Engineer: The target is a YhcH/YjgK/YiaL family protein from Spirochaetales.

Target sequence: MIHDKLANLMYYAPILEHIDQINEVLATPYEVGTYQIGRLSFEVAEYVPSSFSGVFKAHDWATTLVIMLEGSELFALTYAERSKGAPKDDGGWITVEDSPIQTVVTAKEGMFTAFMPHEPYALGIAKENSLSRVKRIIILLEPSYNALQM

Starting minibinder: SDREAARRLEALPPSARRTILRRAWQIKQILGDDLADNAGTPVHLVADGESHRYSIAELVHLADRYGDELRQ

Structure prediction before any mutation:
């Protein structure tokens, strides 16, 4: 996965499509909901993080960009090879269960995280004894036209 | 430099090496023929809980040089 300062996001334009639209979305205080603006599909959510559910998600062809708007939580990853042969829905979402946590990342304000295709992740995990609400945005980044024609 | 990136990759544990190579390969596929314009762009990758900084050119070089390891 990619994990860097949000201030560096624009340098990733060669591999994160639609950077200008992403910056516009981040500048706007959206309410909780699911949106499609231009080429960007995104979700804004508010919640209190909870214990790890035991379920990881990966996308078959899209990069998943996750940014904490308010507060912090943990993200967990499992091994990429566990997405092979795992159940996939019509939207390209792969579900991985019964897999060990490989890595945990602290997701906080001022950082972005990008999960590339076939990186199984879990979000919304509570830091030890945390009861603080968070606000998070998830943006799906479709591959470029050239990549889709492969 | 490509030599420095290769030395750093070879010093990594096998699991971290595979993670970096999988991401390097994906980045190469995304870029296609556009590499020259983006060669210096830094990428911060996390493998085994550690952050690793590579340029796009370095990642493409690693994918080209070590890509066969992903078949194991």
């Amino acid at each position: 996965m990619i994990h860097d300062k949000l201030a560096n996001l624009m340098y990733y334009a060669p591999i994160l499509e639609h950077i200008d639209q992403i910056n516009e979305v981040l500048a706007t205080p959206y309410e909780v909901g699911t949106y499609q603006i231009g080429r960007l599909s995104f979700e804004v959510a508010e919640y209190v993080p909870s214990s790890f559910s035991g379920v990881f998600k990966a996308h078959d062809w899209a990069t998943t960009l996750v940014i904490m708007l308010e507060g912090s939580e943990l993200f967990a990853l499992t091994y990429a090879e566990r997405s092979k042969g795992a159940p996939k829905d019509d939207g390209g979402w792969i579900t991985v269960e019964d897999s060990p946590i490989q890595t945990v990342v602290t997701a906080k304000e001022g950082m972005f995280t990008a999960f590339m295709p076939h990186e199984p992740y879990a979000l919304g995990i509570a830091k030890e004894n945390s009861l603080s609400r968070v606000k998070r945005i998830i943006i799906l980044l479709e591959p470029s036209y050239n990549a889709l024609q492969m | 430099s490509d030599r420095e990136a290769a030395r750093r990759l070879e010093a990594l544990p096998p699991s971290a090496r595979r993670t970096i190579l999988r991401r390097a390969w994906q980045i190469k596929q995304i870029l296609g023929d556009d590499l020259a314009d983006n060669a210096g762009t830094p990428v911060h990758l996390v493998a085994d809980g550690e952050s690793h900084r590579y340029s796009i050119a370095e990642l493409v070089h690693l994918a080209d040089r070590y890509g066969d390891e992903l078949r194991q």

Analyst: All structures and binding effects here are computed rather than measured.

Engineer: What does Ile56→Leu do in the binder's third helix?

Analyst: It is predicted to boost binding greatly and becomes the running best. Isoleucine only grazes target Pro14 and Ile15, whereas leucine rests against Pro14. On the binder's strand, Leu45 also gains contact with target Ile2, and Val46 with target His3. The differently branched side chain may let the whole binder sit more snugly.

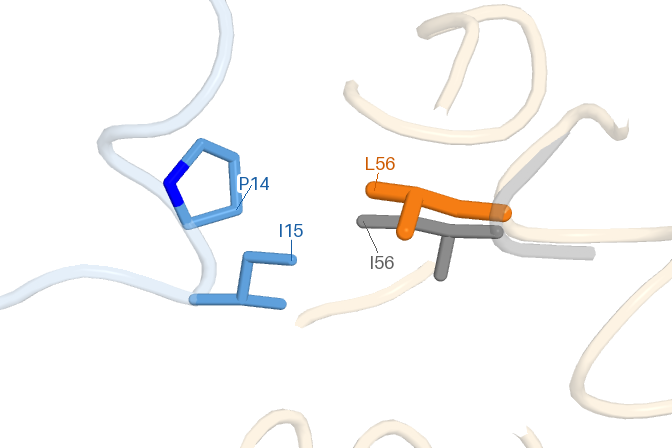
Ile56→Leu beside target Pro14 and Ile15, with the old side chain gray, the new one orange and target residues blue. These views use one predicted model apiece and draw its polar contacts as dashes; some don't hold up in repeat predictions, and the text doesn't count them.

Engineer: And Ile30→Arg, in the second helix?

Analyst: That candidate ranks far worse, so Ile30 stays. Isoleucine lies against target Ile15, while the arginine version has no reliably predicted placement on the target. Trading a hydrophobic contact for a charge may be costly in this sequence context.

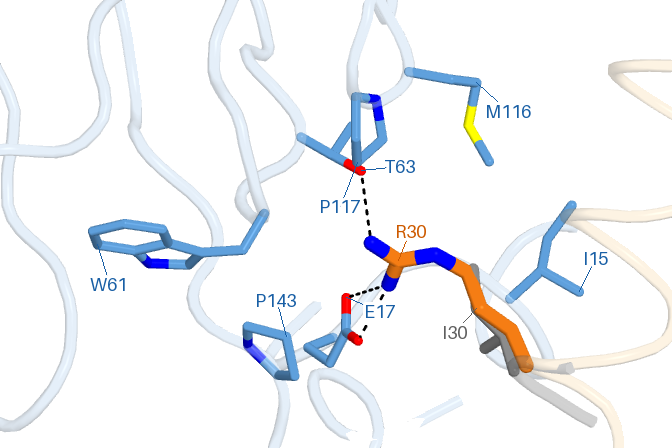
Ile30→Arg with nearby target residues including Ile15, Glu17 and Met116.

Engineer: What about Val43→Tyr, on the binder's strand?

Analyst: It is expected to be a much weaker binder. Valine nestles against target Ile2 and Tyr12, and with tyrosine the complex cannot be modelled confidently. The ring is probably too large for that space.

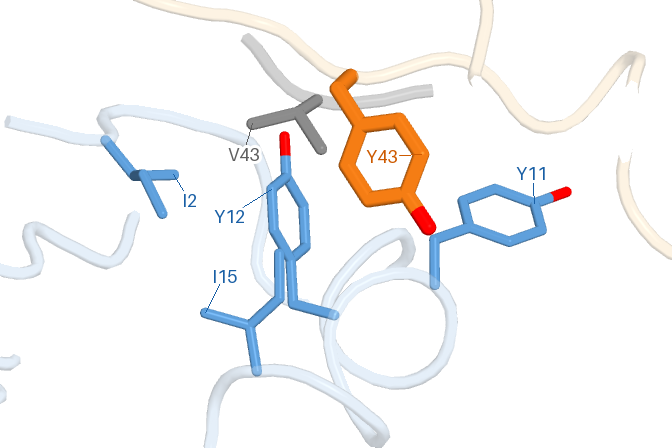
Val43→Tyr amid target Ile2, Tyr11, Tyr12 and Ile15.

Engineer: How does Val43→Ala fare?

Analyst: It also ranks far worse than the running best. Alanine loses target Ile2 and scarcely reaches Tyr12. Binder Leu45 comes away from Ile2 too, and binder Arg22 ends up near the like-charged target Lys84. Together, the tyrosine and alanine candidates suggest a site that needs filling but has little spare room.

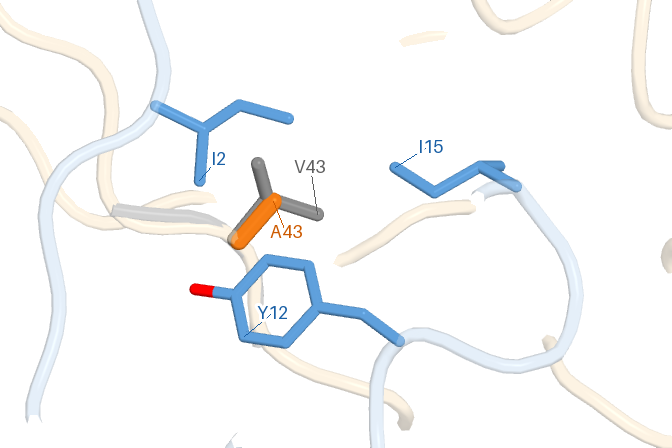
Val43→Ala next to target Ile2, Tyr12 and Ile15.

Engineer: Further along the strand, what happens with Val46→Ala?

Analyst: It is predicted to destabilize the complex severely. Valine makes a backbone hydrogen bond with target Met1 and packs against Met1 and His3. Alanine could in principle make the same bond, yet no dependable binding arrangement emerges, so the side chain probably helps hold the strands together.

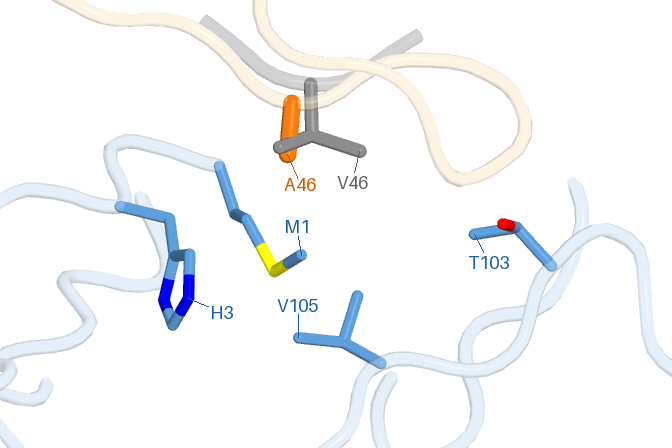
Val46→Ala with target Met1, His3, Thr103 and Val105.

Engineer: What about Asp34→Lys, in a binder loop?

Analyst: This is a better predicted binder and takes over as the running best. Aspartate only brushes target Asn146, while lysine hydrogen-bonds to the backbone of target Pro14. Its longer reach and its ability to donate a bond to a carbonyl plausibly explain the gain.

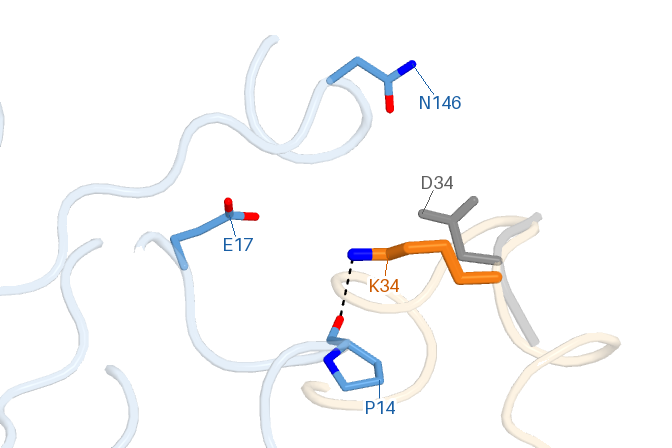
Asp34→Lys near target Pro14, Glu17 and Asn146.

Engineer: And Arg23→Lys, in the second helix?

Analyst: It ranks worse and is not carried forward. Both side chains lie against target Met116 and Glu119 and form a salt bridge with Glu119, so the contacts do not explain the difference.

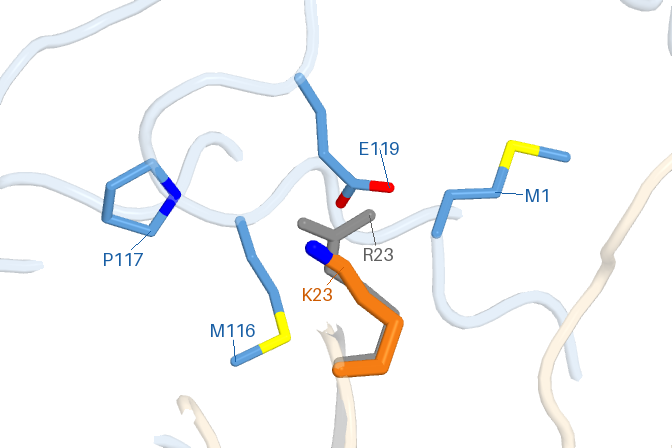
Arg23→Lys alongside target Met1, Met116, Pro117 and Glu119.

Engineer: What does Ile30→Arg do now that the binder has Lys34?

Analyst: It ranks about level with the running best, which keeps Ile30. Arginine gives up target Ile15 but forms a salt bridge with target Glu17, hydrogen-bonds to Thr63 and leans on Met116, apparently an even trade. Only position 34 separates this candidate from the earlier arginine one, showing how much a substitution's predicted effect can depend on its neighbours.

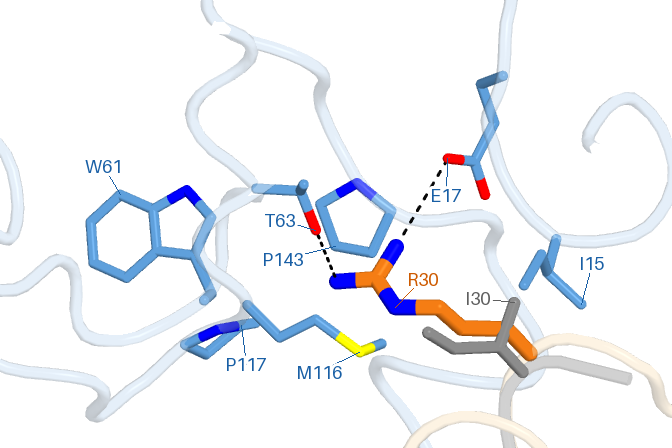
Ile30→Arg among target residues including Ile15, Glu17, Thr63 and Met116.

Engineer: And Ile30→Trp?

Analyst: That is predicted to diminish binding sharply. Tryptophan keeps target Ile15 and adds Met116, Pro117 and Ala147, but binder Arg22 loses its packing against target Ala80. The rigid ring may displace the helix where flexible arginine can adapt. Touching more residues need not mean fitting better.

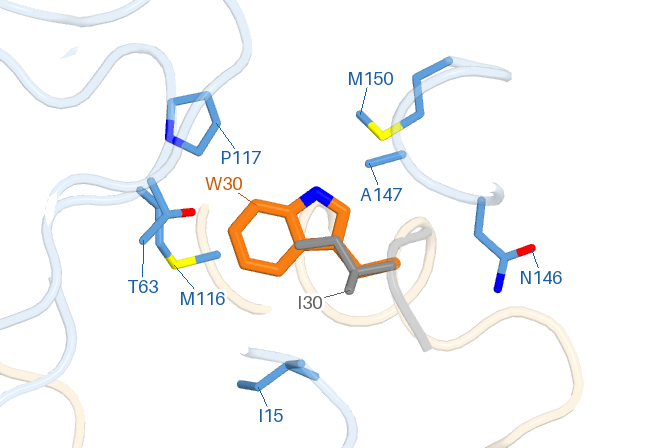
Ile30→Trp with target residues including Ile15, Met116, Pro117 and Ala147.

Engineer: How about Arg23→Asn?

Analyst: It is predicted to stabilize the complex, and joins Leu56 and Lys34 in the running best. Arginine's packing and salt bridge give way to hydrogen bonds with target Glu119 and the backbone of target Met1. Elsewhere, binder His44 gains a hydrogen bond to target Asp4, while binder Ile27 loses target Met116. A short amide seems to suit this spot better than either long, positive side chain.

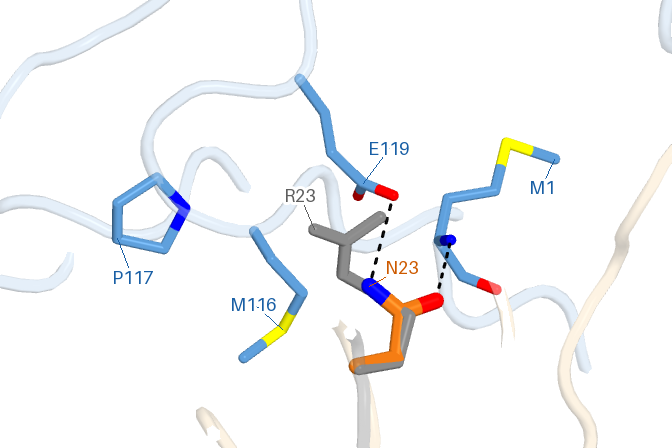
Arg23→Asn beside target Met1, Met116, Pro117 and Glu119.

Engineer: What comes of Asp33→Arg, in the loop?

Analyst: Predicted binding is essentially unchanged, and Asp33 stays. Neither residue makes lasting contact with the target, which probably explains why reversing the charge matters so little.

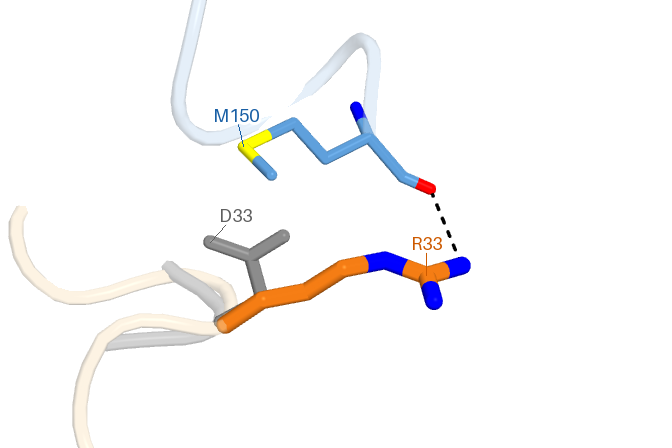
Asp33→Arg shown with target Met150.

Engineer: And Ile27→Phe, in the second helix?

Analyst: It ranks about the same, so isoleucine remains. Phenylalanine keeps the contact with target Ile15 and extends to Ile2 and Met116, but binder Leu56 loses target Pro14. The gain and loss may cancel.

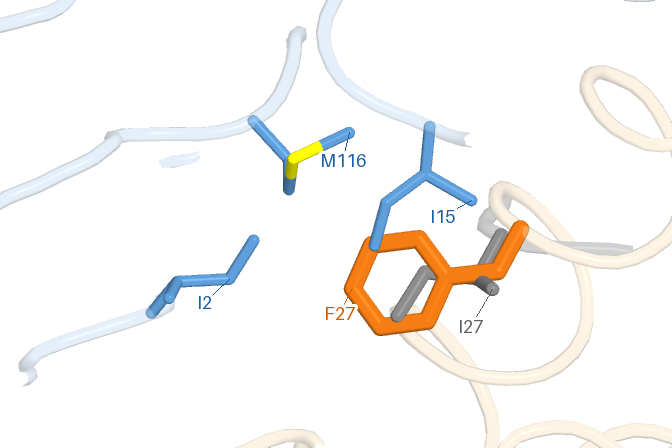
Ile27→Phe near target Ile2, Ile15 and Met116.

Engineer: One position earlier, what does Gln26→Met do?

Analyst: It is expected to bind about as well as the running best, and is not adopted. Glutamine rests on target Met116 and hydrogen-bonds to the backbone of Pro117. Methionine packs against both, and binder Thr19 gains a hydrogen bond to target Gln102, which together may offset the lost bond.

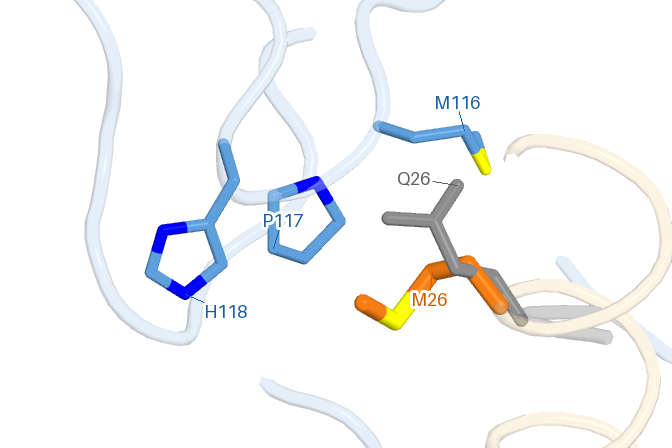
Gln26→Met next to target Met116, Pro117 and His118.

Engineer: What about His44→Pro, on the strand?

Analyst: This is a far poorer predicted binder. Backbone pairing with target His3 and packing against Asp4 survive, but the hydrogen bonds to target Asp4 and Tyr12 disappear. That fits proline having neither a polar side chain nor a backbone NH. The disturbance also spreads: binder Lys34 loses its bond to target Pro14, and binder Val46 its contact with target His3.

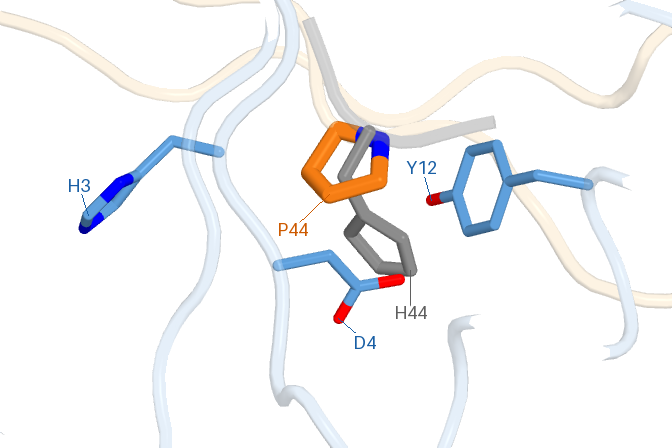
His44→Pro with target His3, Asp4 and Tyr12.

Engineer: How does Gln26→Ile compare?

Analyst: The ranking hardly moves, and Gln26 is retained. Isoleucine replaces the hydrogen bond to target Pro117 with packing, keeps Met116 and reaches Leu148. Binder Arg22 now bonds to the Pro117 backbone and touches target His118. As with methionine, new contacts appear to compensate.

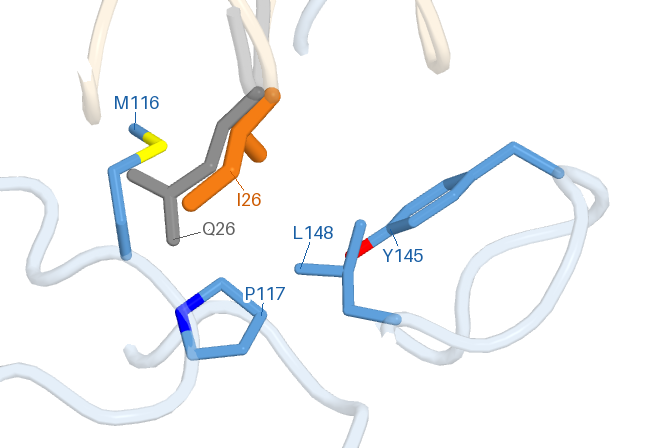
Gln26→Ile amid target Met116, Pro117, Tyr145 and Leu148.

Engineer: And Asn38→Met, in the loop before the strand?

Analyst: It is predicted to diminish binding, so Asn38 stays. Either residue sits against target Pro14, and the contacts offer no clear reason for the drop.

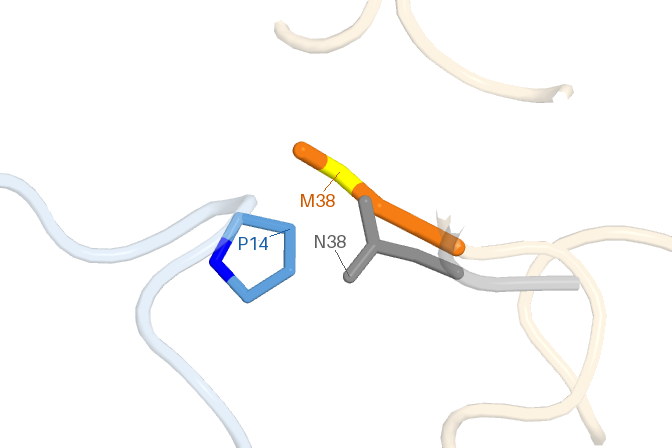
Asn38→Met beside target Pro14.

Engineer: Which candidate is best overall?

Analyst: The one carrying Arg23→Asn + Asp34→Lys + Ile56→Leu. It ranks far better than the start, and its interface is predicted with confidence.

Final sequence: SDREAARRLEALPPSARRTILRNAWQIKQILGDKLADNAGTPVHLVADGESHRYSLAELVHLADRYGDELRQ

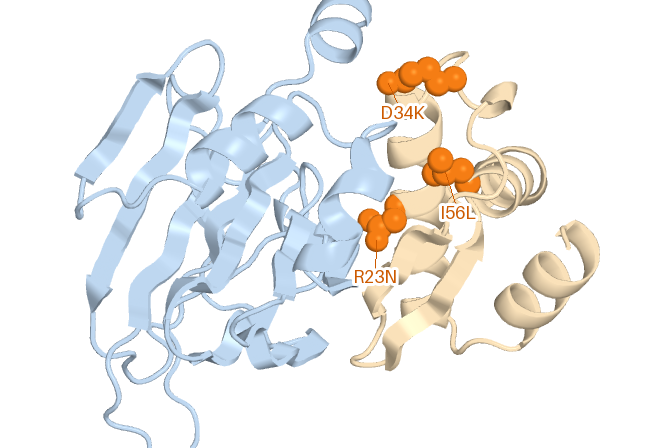
The final complex, with the target pale blue, the binder pale orange and side chains that differ from the start as orange spheres.

Engineer: What does this target want from a binder?

Analyst: The predictions favor a binder strand, at positions 43 to 46, paired with the target's first residues. Valine suits 43 and 46, Leu45 packs against target Ile2, and His44 bonds to target His3, Asp4 and Tyr12.

Around target Pro14 and Ile15, they favor aliphatic side chains at binder positions 27, 30, 31 and 56, especially leucine at 56, with lysine at 34 bonding to the target backbone and asparagine at 38. Near target Glu119, they prefer asparagine at 23, while binder Arg22 pairs with target Glu81. There is latitude for methionine or isoleucine at 26, phenylalanine at 27 and either charge at 33.

The predictions argue against alanine at 43 or 46, large rings at 30 or 43, proline at 44, lysine at 23 and methionine at 38. Arginine at 30 is tolerated alongside Lys34, but strongly disfavored alongside Asp34.